The target is an AAA domain-containing protein from Bacilli, and the sequence shown may be just one domain of it. The site is a stretch of helical surface and its neighbouring loops, where hydrophobic and charged side chains lie close together.

Target sequence: MKIKEGNYLKTLTVNIEKGGTGKSSTVYNVAEKVSKIASVLLIDQDKSGNLTDRYSKYDYGLMKDENKISNLYKGKNLEPIHIHKNLDLLAGGHELADMEDFIRDKPNNRLILFSWFVKNIEVLQKKYDYIFIDTHNDTSLITQNAWAVSDIILGVSDPSMDGFKALLKLGRDIDTLRKELVEVRTGESYLIADYYFIGNKVKHNTNSSKEFLEIISKEPNYLGYIPDKELINTANLEMIPLVEYSENKELYNKHKNFFNQTWKVYDTILNKLNGSDQ

Starting minibinder, 72 residues: SRERAILRNLYMALAIAGAMSDPGDPDGDTFVADPGDDPDVLSEDELERRSGLSPSSFRVVYQFAARFAARR

Predicted complex (target, then binder):
Amino acid sequence: MKIKEGNYLKTLTVNIEKGGTGKSSTVYNVAEKVSKIASVLLIDQDKSGNLTDRYSKYDYGLMKDENKISNLYKGKNLEPIHIHKNLDLLAGGHELADMEDFIRDKPNNRLILFSWFVKNIEVLQKKYDYIFIDTHNDTSLITQNAWAVSDIILGVSDPSMDGFKALLKLGRDIDTLRKELVEVRTGESYLIADYYFIGNKVKHNTNSSKEFLEIISKEPNYLGYIPDKELINTANLEMIPLVEYSENKELYNKHKNFFNQTWKVYDTILNKLNGSDQ
Amino acid sequence: SRERAILRNLYMALAIAGAMSDPGDPDGDTFVADPGDDPDVLSEDELERRSGLSPSSFRVVYQFAARFAARR
């Protein structure tokens, strides 16, 4: 049995109510780096399907309904797609757009994913060390389902005032749901996630990035920033994760400061996630 | 006590999983939350009996609930 004292399955959800922050790219690259040393399930809860699209180059055959997270919200079974060693996927996409209305009147409609976790926890704990969840840039019932299973919710913002405001709003929305999602019989909240956030696409030589960092660095939940780099765009177009680029020593050395800063932020996120049950 | 916190979280997990179970699933959680339940006095044995889970499945759900107690 894979269940171990002090090494339980950990779940991280990325979210922000703003587009263009690189949220999906961040969860993709964290998951791919972690998959080098641990077993990962990716869940794409985004109707845009951006995380799922990163895996379109793999030959996993025709996607079945059971392979899509939307099938859970229809009351049906799930079967993750095997992508590569240590990495499985529950796919997102356009069918999620209809699921908000479909579950709107169902009882406990913010705990559907939670219920699935409980029912399947023996299999999940045996197969996976980590679950990483990408969300749409909203606070919908579908997004709240991801929050309710999370050990950590990670906000990912570009270096802008609108991005910073979105991080603050996310914190308030999490606190609001924590107070609402209480079991009457125990008085305890179903939402136990800690909230942290990072800056992304940060340029060290712009006034906007400097001002953003000045403000965000004062926040106790700030975990650091990932620099903006053209390599990220190249990696996205080629559908190759940053960790694979870093295995080329010449390329790593050319971009050493970027990789070192990025890995430091990933390690900080993972340290918080691994320590979340202590 | 720590055990009591675990049993409260276990009640919460079982109650939700049972409320959303397919009645036709013979291996599913059969737990039905009762308005008269007091999670501060329900025993582990009573929760296990009411869950209808095998001993191995119940132990895994218990360990899942124990993680949440450590966080509260």
């Amino acid at each position: 049995m894979k269940i171990k004292e002090g090494n339980y399955l950990k779940t991280l959800t990325v979210n922000i109510e703003k587009g263009g922050t690189g949220k999906s790219s961040t969860v993709y690259n964290v998951a791919e780096k972690v998959s080098k040393i641990a077993s990962v399930l990716l869940i794409d809860q985004d109707k845009s399907g951006n995380l799922t699209d990163r895996y379109s180059k793999y030959d996993y055959g025709l996607m079945k309904d059971e392979n899509k997270i939307s099938n859970l919200y229809k009351g049906k079974n799930l079967e993750p797609i095997h992508i590569h060693k240590n990495l499985d996927l529950l796919a997102g996409g356009h069918e999620l757009a209809d699921m908000e209305d479909f579950i709107r009147d169902k009882p406990n409609n913010r705990l559907i994913l939670f219920s699935w976790f409980v029912k399947n926890i023996e299999v999940l704990q045996k197969k996976y060390d980590y679950i990483f969840i990408d969300t749409h840039n909203d606070t919908s019932l579908i997004t709240q389902n991801a929050w309710a299973v999370s050990d950590i919710i990670l906000g990912v913002s570009d270096p802008s005032m609108d991005g910073f405001k979105a991080l603050l709003k996310l914190g308030r929305d999490i606190d609001t749901l924590r107070k609402e999602l209480v079991e009457v019989r125990t008085g305890e909240s179903y939402l136990i996630a800690d909230y942290y956030f990072i800056g992304n696409k940060v340029k060290h030589n712009t006034n906007s990035s400097k001002e953003f960092l000045e403000i965000i660095s004062k926040e106790p939940n700030y975990l650091g920033y990932i620099p903006d780099k053209e390599l990220i765009n190249t990696a996205n177009l080629e559908m190759i994760p940053l960790v694979e680029y870093s295995e080329n020593k010449e390329l790593y050395n050319k971009h050493k400061n970027f990789f070192n800063q990025t890995w430091k932020v990933y390690d900080t996120i993972l340290n918080k996630l691994n320590g979340s049950d202590q | 006590s720590r055990e009591r916190a675990i049993l409260r979280n276990l009640y919460m997990a079982l109650a939700i999983a049972g409320a959303m179970s397919d009645p036709g699933d013979p291996d599913g959680d059969t737990f039905v939350a009762d308005p008269g339940d007091d999670p501060d006095v329900l025993s582990e044995d009573e929760l296990e009996r009411r869950s209808g889970l095998s001993p191995s499945s119940f132990r895994v759900v218990y360990q899942f609930a124990a993680r949440f107690a450590a966080r509260r």

All structures and outcomes here come from a computational model, and none is measured. Each variant is made from the best design so far, called the reference, and is compared with it.

## Variant 1: R67D

What effect does R67D have on the binder's affinity for the target?

Prediction: Computed affinity decreases sharply, and the starting design remains the reference. In binder helix 3, R67 rests against target Y8 and hydrogen-bonds to the backbone of target L9. Aspartate is much shorter and cannot donate that bond. This may explain the loss, although the model cannot place the variant reliably.

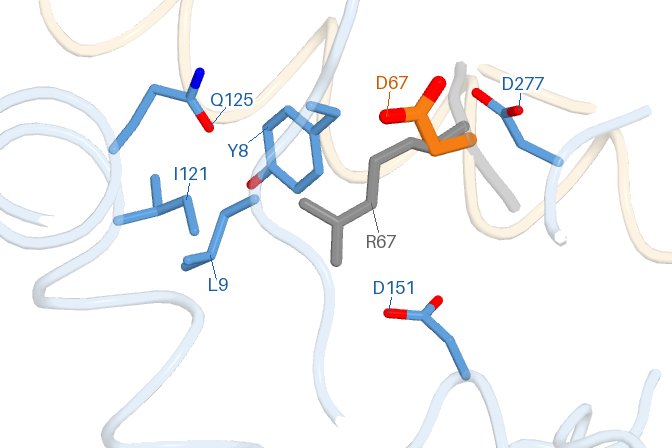
R67D near target Y8, L9 and D151, with the old side chain gray, the new one orange and target residues blue. Each close-up shows one of several predicted models, with close polar atoms joined by dashes; the text counts only contacts that most of the models share.

## Variant 2: D34E+P39Q+Q63R

The budget covers only variants that improve binding. Does D34E+P39Q+Q63R qualify?

Prediction: It doesn't; modelled binding falls steeply. In the reference, loop residue P39 lies against target R185 and T186. Nearby D34 only grazes target R185, as Q63 in helix 3 does target I3 and Y8. Losing the rigid proline could unsettle the loop, but the variant's position is uncertain and no single replacement can be blamed.

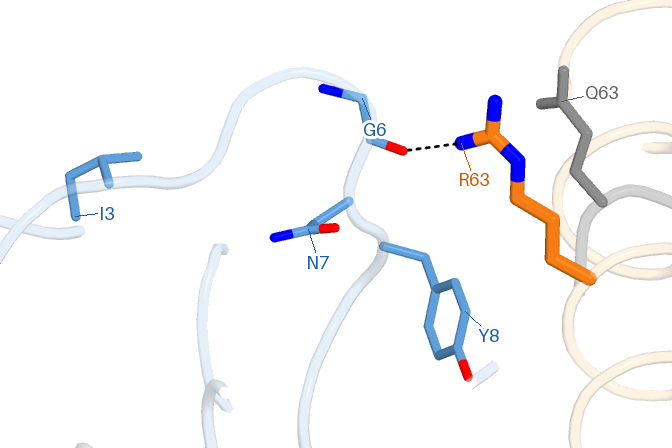
Q63R beside target I3, G6, N7 and Y8.

## Variant 3: A70R

Is A70R predicted to improve on the reference?

Prediction: No, the two are roughly equal, so A70 stays. This helix 3 alanine just brushes target D277 and Q278. Arginine makes a salt bridge with target D151 and a hydrogen bond to the D277 backbone. It also approaches the positive target K10, while binder R72 loses its bond to the target S189 backbone, so gains and costs may cancel.

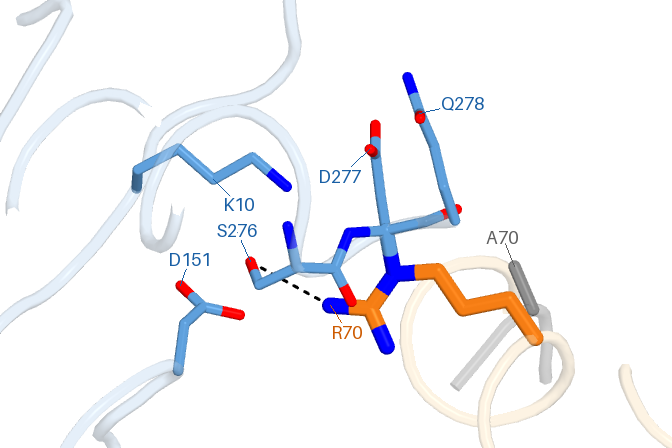
A70R among target K10, D151, D277 and Q278.

## Variant 4: M12R

How does M12R affect affinity for the target?

Prediction: Affinity is expected to decrease, and the replacement is dropped. From helix 1, M12 nestles among target E183, T186, E188 and Y190, with a backbone hydrogen bond to Y190. Despite the glutamates, this spot may suit a flexible, nonpolar chain better than a charge. The model offers no dependable arrangement for checking that idea.

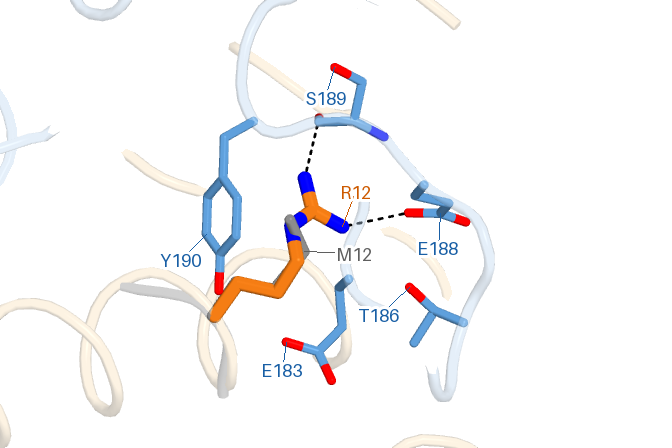
M12R with target E183, T186, E188 and Y190.

## Variant 5: R72S

If only stronger binders are worth making, does R72S qualify?

Prediction: It doesn't; predicted binding is flat. At the binder's end, R72 forms a salt bridge with target E188 and bonds to the S189 backbone. Serine hydrogen-bonds to E188 instead. Elsewhere, binder S21 gains a bond to target K119, and binder M12 leaves target T186. The terminal salt bridge appears dispensable.

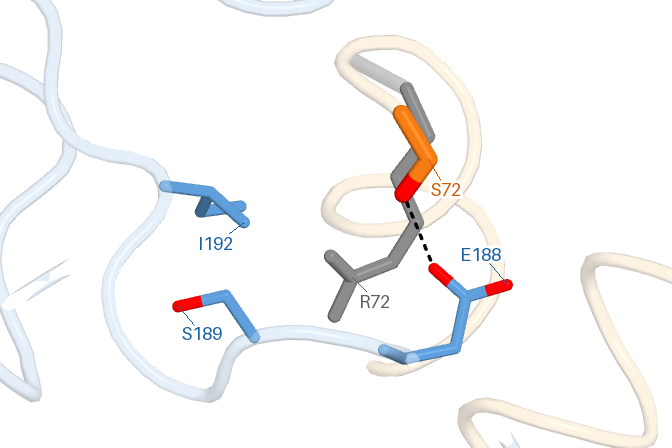
R72S next to target E188, S189 and I192.

## Variant 6: M12K

Would M12K be an improvement on the reference?

Prediction: No, it is a step backward, and M12 is retained. Lysine resembles methionine in length and flexibility, but brings a charge to the position that meets target Y190, T186 and the neighbouring glutamates. As with arginine, partly burying that charge may be costly, though the complex is too uncertain to show new contacts.

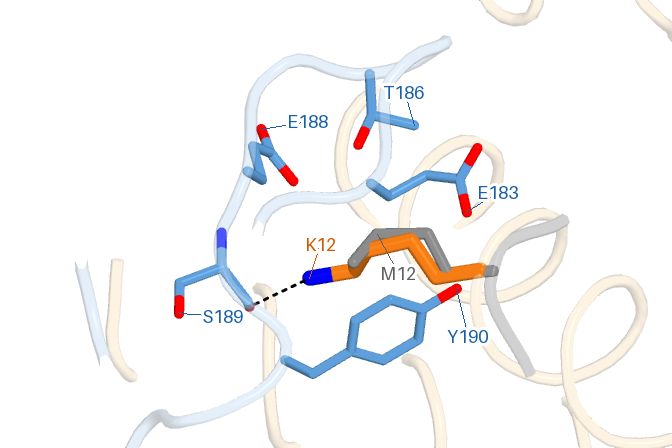
M12K with target E183, T186, E188 and Y190.

## Variant 7: V60A

What does V60A do to the binder's affinity?

Prediction: Modelled affinity increases greatly, and this variant becomes the reference. Valine and alanine both sit against target I121 and E122 from helix 3. With alanine, binder S57 adds a backbone hydrogen bond to target E122, and binder A70 meets target D277. The smaller side chain plausibly lets the helix seat better, and alanine also favors helices more than branched valine does.

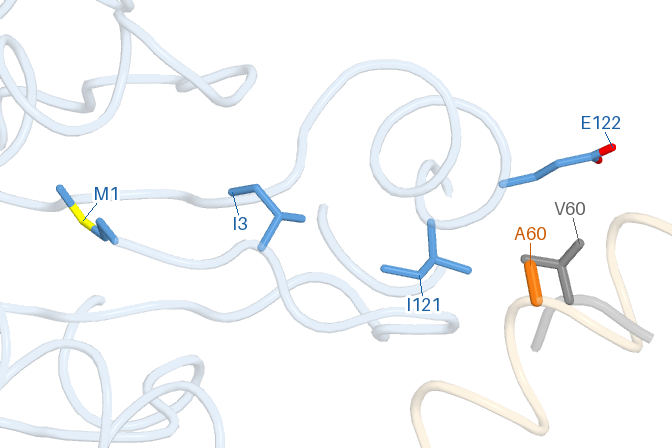
V60A facing target I121 and E122.

## Variant 8: I16Y

Funds stretch only to gains in binding. Does I16Y qualify?

Prediction: It doesn't; computed binding drops a long way. In helix 1, I16 fits against target L111, S115 and Y190. Tyrosine touches target N108 and L111 instead, and binder M20 loses its contact with both. The large ring seems to crowd out its neighbour while giving up part of isoleucine's own packing.

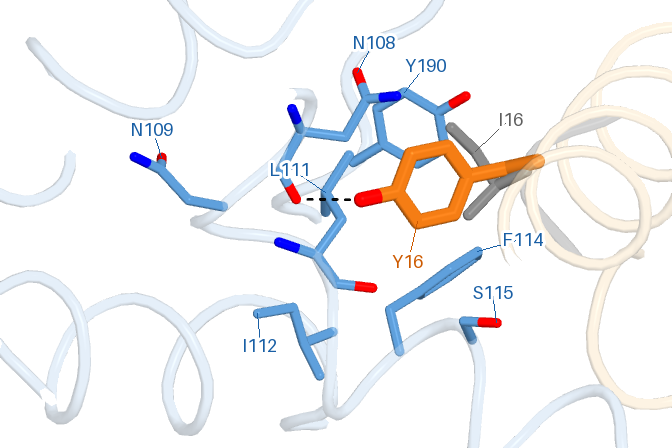
I16Y among target N108, L111, S115 and Y190.

## Variant 9: M12W

Does the model place M12W above the reference?

Prediction: No, it falls below, so methionine stays. Tryptophan keeps target E183 and Y190 and reaches R185, but lets go of T186 and E188. Binder Y11 loses its hold on target R185, and binder I16 parts from target S115. A rigid, bulky ring apparently disturbs the fit along helix 1.

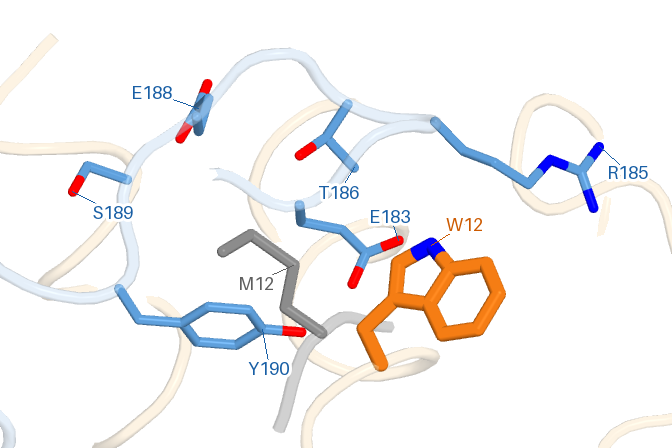
M12W beside target E183, R185 and Y190.

## Variant 10: D27W

How does affinity respond to D27W?

Prediction: Predicted affinity increases, and D27W is carried forward. Loop residue D27 has no lasting contact with the target, whereas tryptophan lies against target V118 and K119. Binder S21 also gains a hydrogen bond to K119. The benefit could come from covering that surface or from a change in how the loop sits.

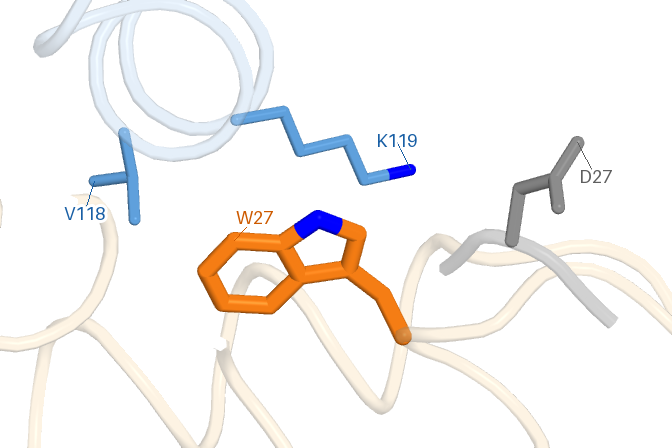
D27W near target V118 and K119, with the old binder laid onto the new pose.

## Variant 11: F68R

With better binding as the requirement, does F68R qualify?

Prediction: It qualifies; modelled binding goes up, and R68 joins the reference. In helix 3, F68 contacts target F114 and I192. Arginine keeps both, adds target Y190, and hydrogen-bonds to the S189 and Y190 backbones. Its hydrocarbon stem probably stands in for the ring while its tip satisfies backbone carbonyls. Other contacts shift too: binder M12 gains a backbone bond to target Y190, while binder Y11 loses its bond to target R185.

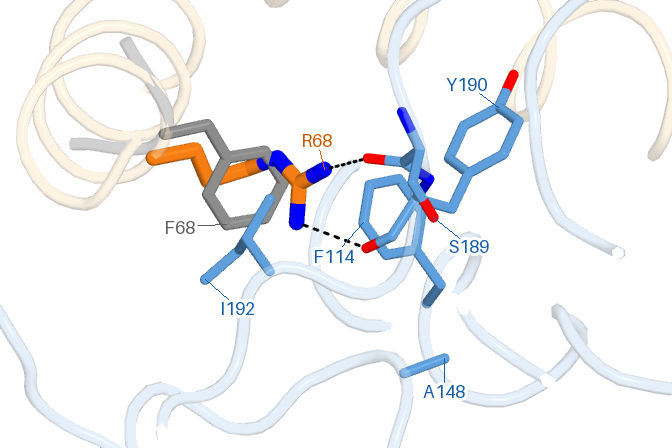
F68R with target F114, S189, Y190 and I192.

## Variant 12: W27S

Is W27S expected to outperform the reference?

Prediction: No, it is about level, and W27 is kept. Serine gives up the contact with target V118 and K119, and the bond from binder S21 to K119 disappears. Since this costs so little, the ring's packing is unlikely to be the whole reason for the gain from D27W.

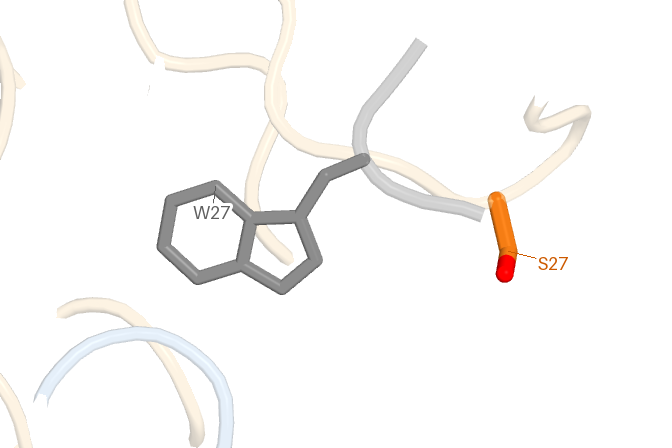
W27S, with the old binder laid onto the new pose and no target residue close enough to draw.

## Variant 13: D38E

What is the effect of D38E on affinity?

Prediction: There is no discernible effect on computed affinity, and the reference stands. Neither acid makes a consistent target contact from this loop position. Binder M12 slips away from target S189, evidently at little cost.

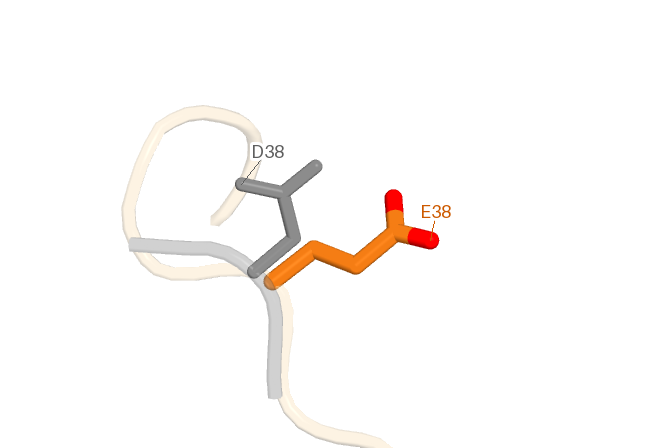
D38E, with no target residue near enough to appear.

## Variant 14: A17S

Only improved binding earns a place in the budget. Does A17S earn one?

Prediction: It doesn't; expected binding is unchanged. Alanine and serine both tuck against target V118 and K119 from helix 1. The added hydroxyl seems small enough to fit, but finds no new partner on the target.

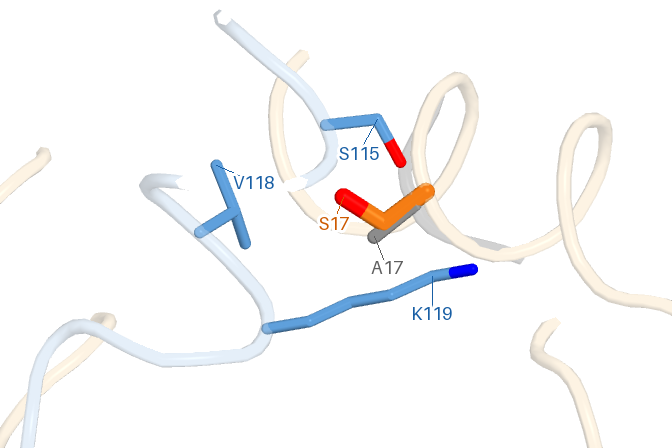
A17S facing target S115, V118 and K119.

## Variant 15: S56D

Does S56D count as an advance on the reference?

Prediction: No, they are much the same, so S56 remains. This helix 3 serine hydrogen-bonds to target E122, while aspartate puts a like charge beside it. Binder R72 meanwhile gains a salt bridge with target E188, which may offset both the repulsion and binder R68's looser hold on target S189 and Y190.

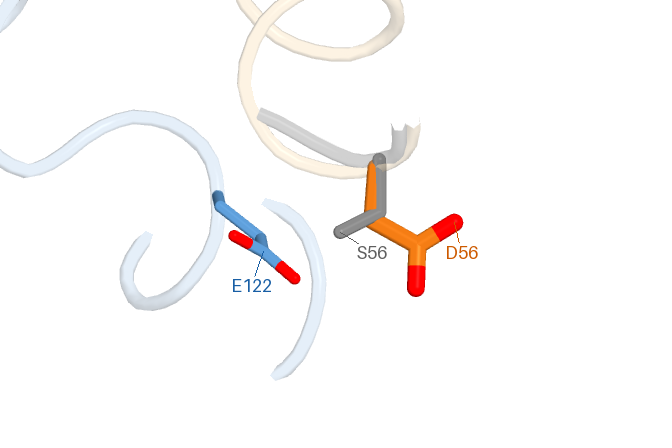
S56D beside target E122.

## Variant 16: R71Y

What happens to affinity with R71Y?

Prediction: Modelled affinity shows no clear change, and arginine is retained. Late in helix 3, R71 forms a salt bridge with target D194 and hydrogen-bonds to target S276 and the D151 backbone. Tyrosine lacks the bridge, yet bonds to D151 and S276 and still touches target I192. Reach and hydrogen bonding may matter more here than charge.

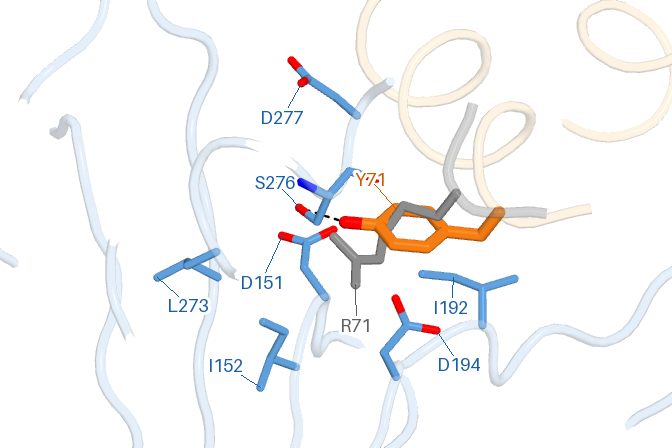
R71Y among target D151, I192, D194 and S276.

## Variant 17: N9E+W27D+D29L

On a budget reserved for better binders, does N9E+W27D+D29L qualify?

Prediction: It qualifies; predicted binding goes up, and all three replacements are kept. Where W27 lies against target V118 and K119, the restored aspartate forms a salt bridge with K119. Binder positions 9, in helix 1, and 29, in the loop, have no stable target contact before or after. Elsewhere, binder A13 meets target F114 and binder Q63 bonds to target Q125. Removing the charge at 29 might help D27 settle against the target, but no replacement can be credited alone.

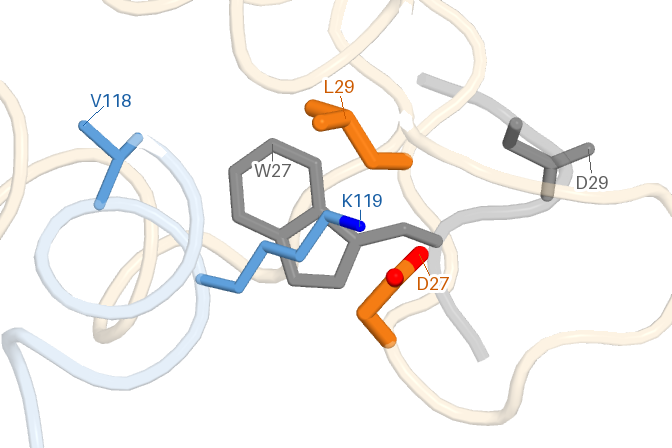
W27D+D29L with target V118 and K119.

## The best design and what the target wants

Variant 17 is the best overall and is predicted to bind far better than the start. It carries N9E+D29L+V60A+F68R, with position 27 back at its original aspartate.

Final sequence: SRERAILRELYMALAIAGAMSDPGDPDGLTFVADPGDDPDVLSEDELERRSGLSPSSFRAVYQFAARRAARR

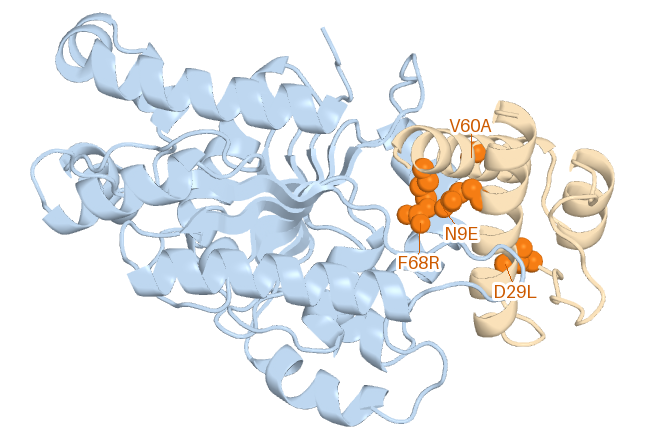
The final complex, with the target pale blue, the binder pale orange and side chains that differ from the start as orange spheres.

The predictions favor a binder whose helices 1 and 3 cover target L111, F114, V118, I121 and Y190 with closely fitting nonpolar side chains. On the binder, that means flexible methionine at 12, isoleucine at 16, a small residue at 17 and, especially, alanine rather than valine at 60. Binder A13, M20 and F64 also line this surface, though no variant tests them.

Around that core, the model favors arginine at binder positions 67 and 68, where it combines packing with hydrogen bonds to the target backbone. It also favors E9, D27 and L29 as a set, with D27 paired to target K119. Binder positions 38, 56, 70, 71 and 72 tolerate the replacements tried without benefiting, so an added salt bridge is no guarantee of a gain.

The predictions argue against a positive charge or bulky ring at binder position 12, tyrosine at 16, aspartate at 67, and the combination D34E+P39Q+Q63R.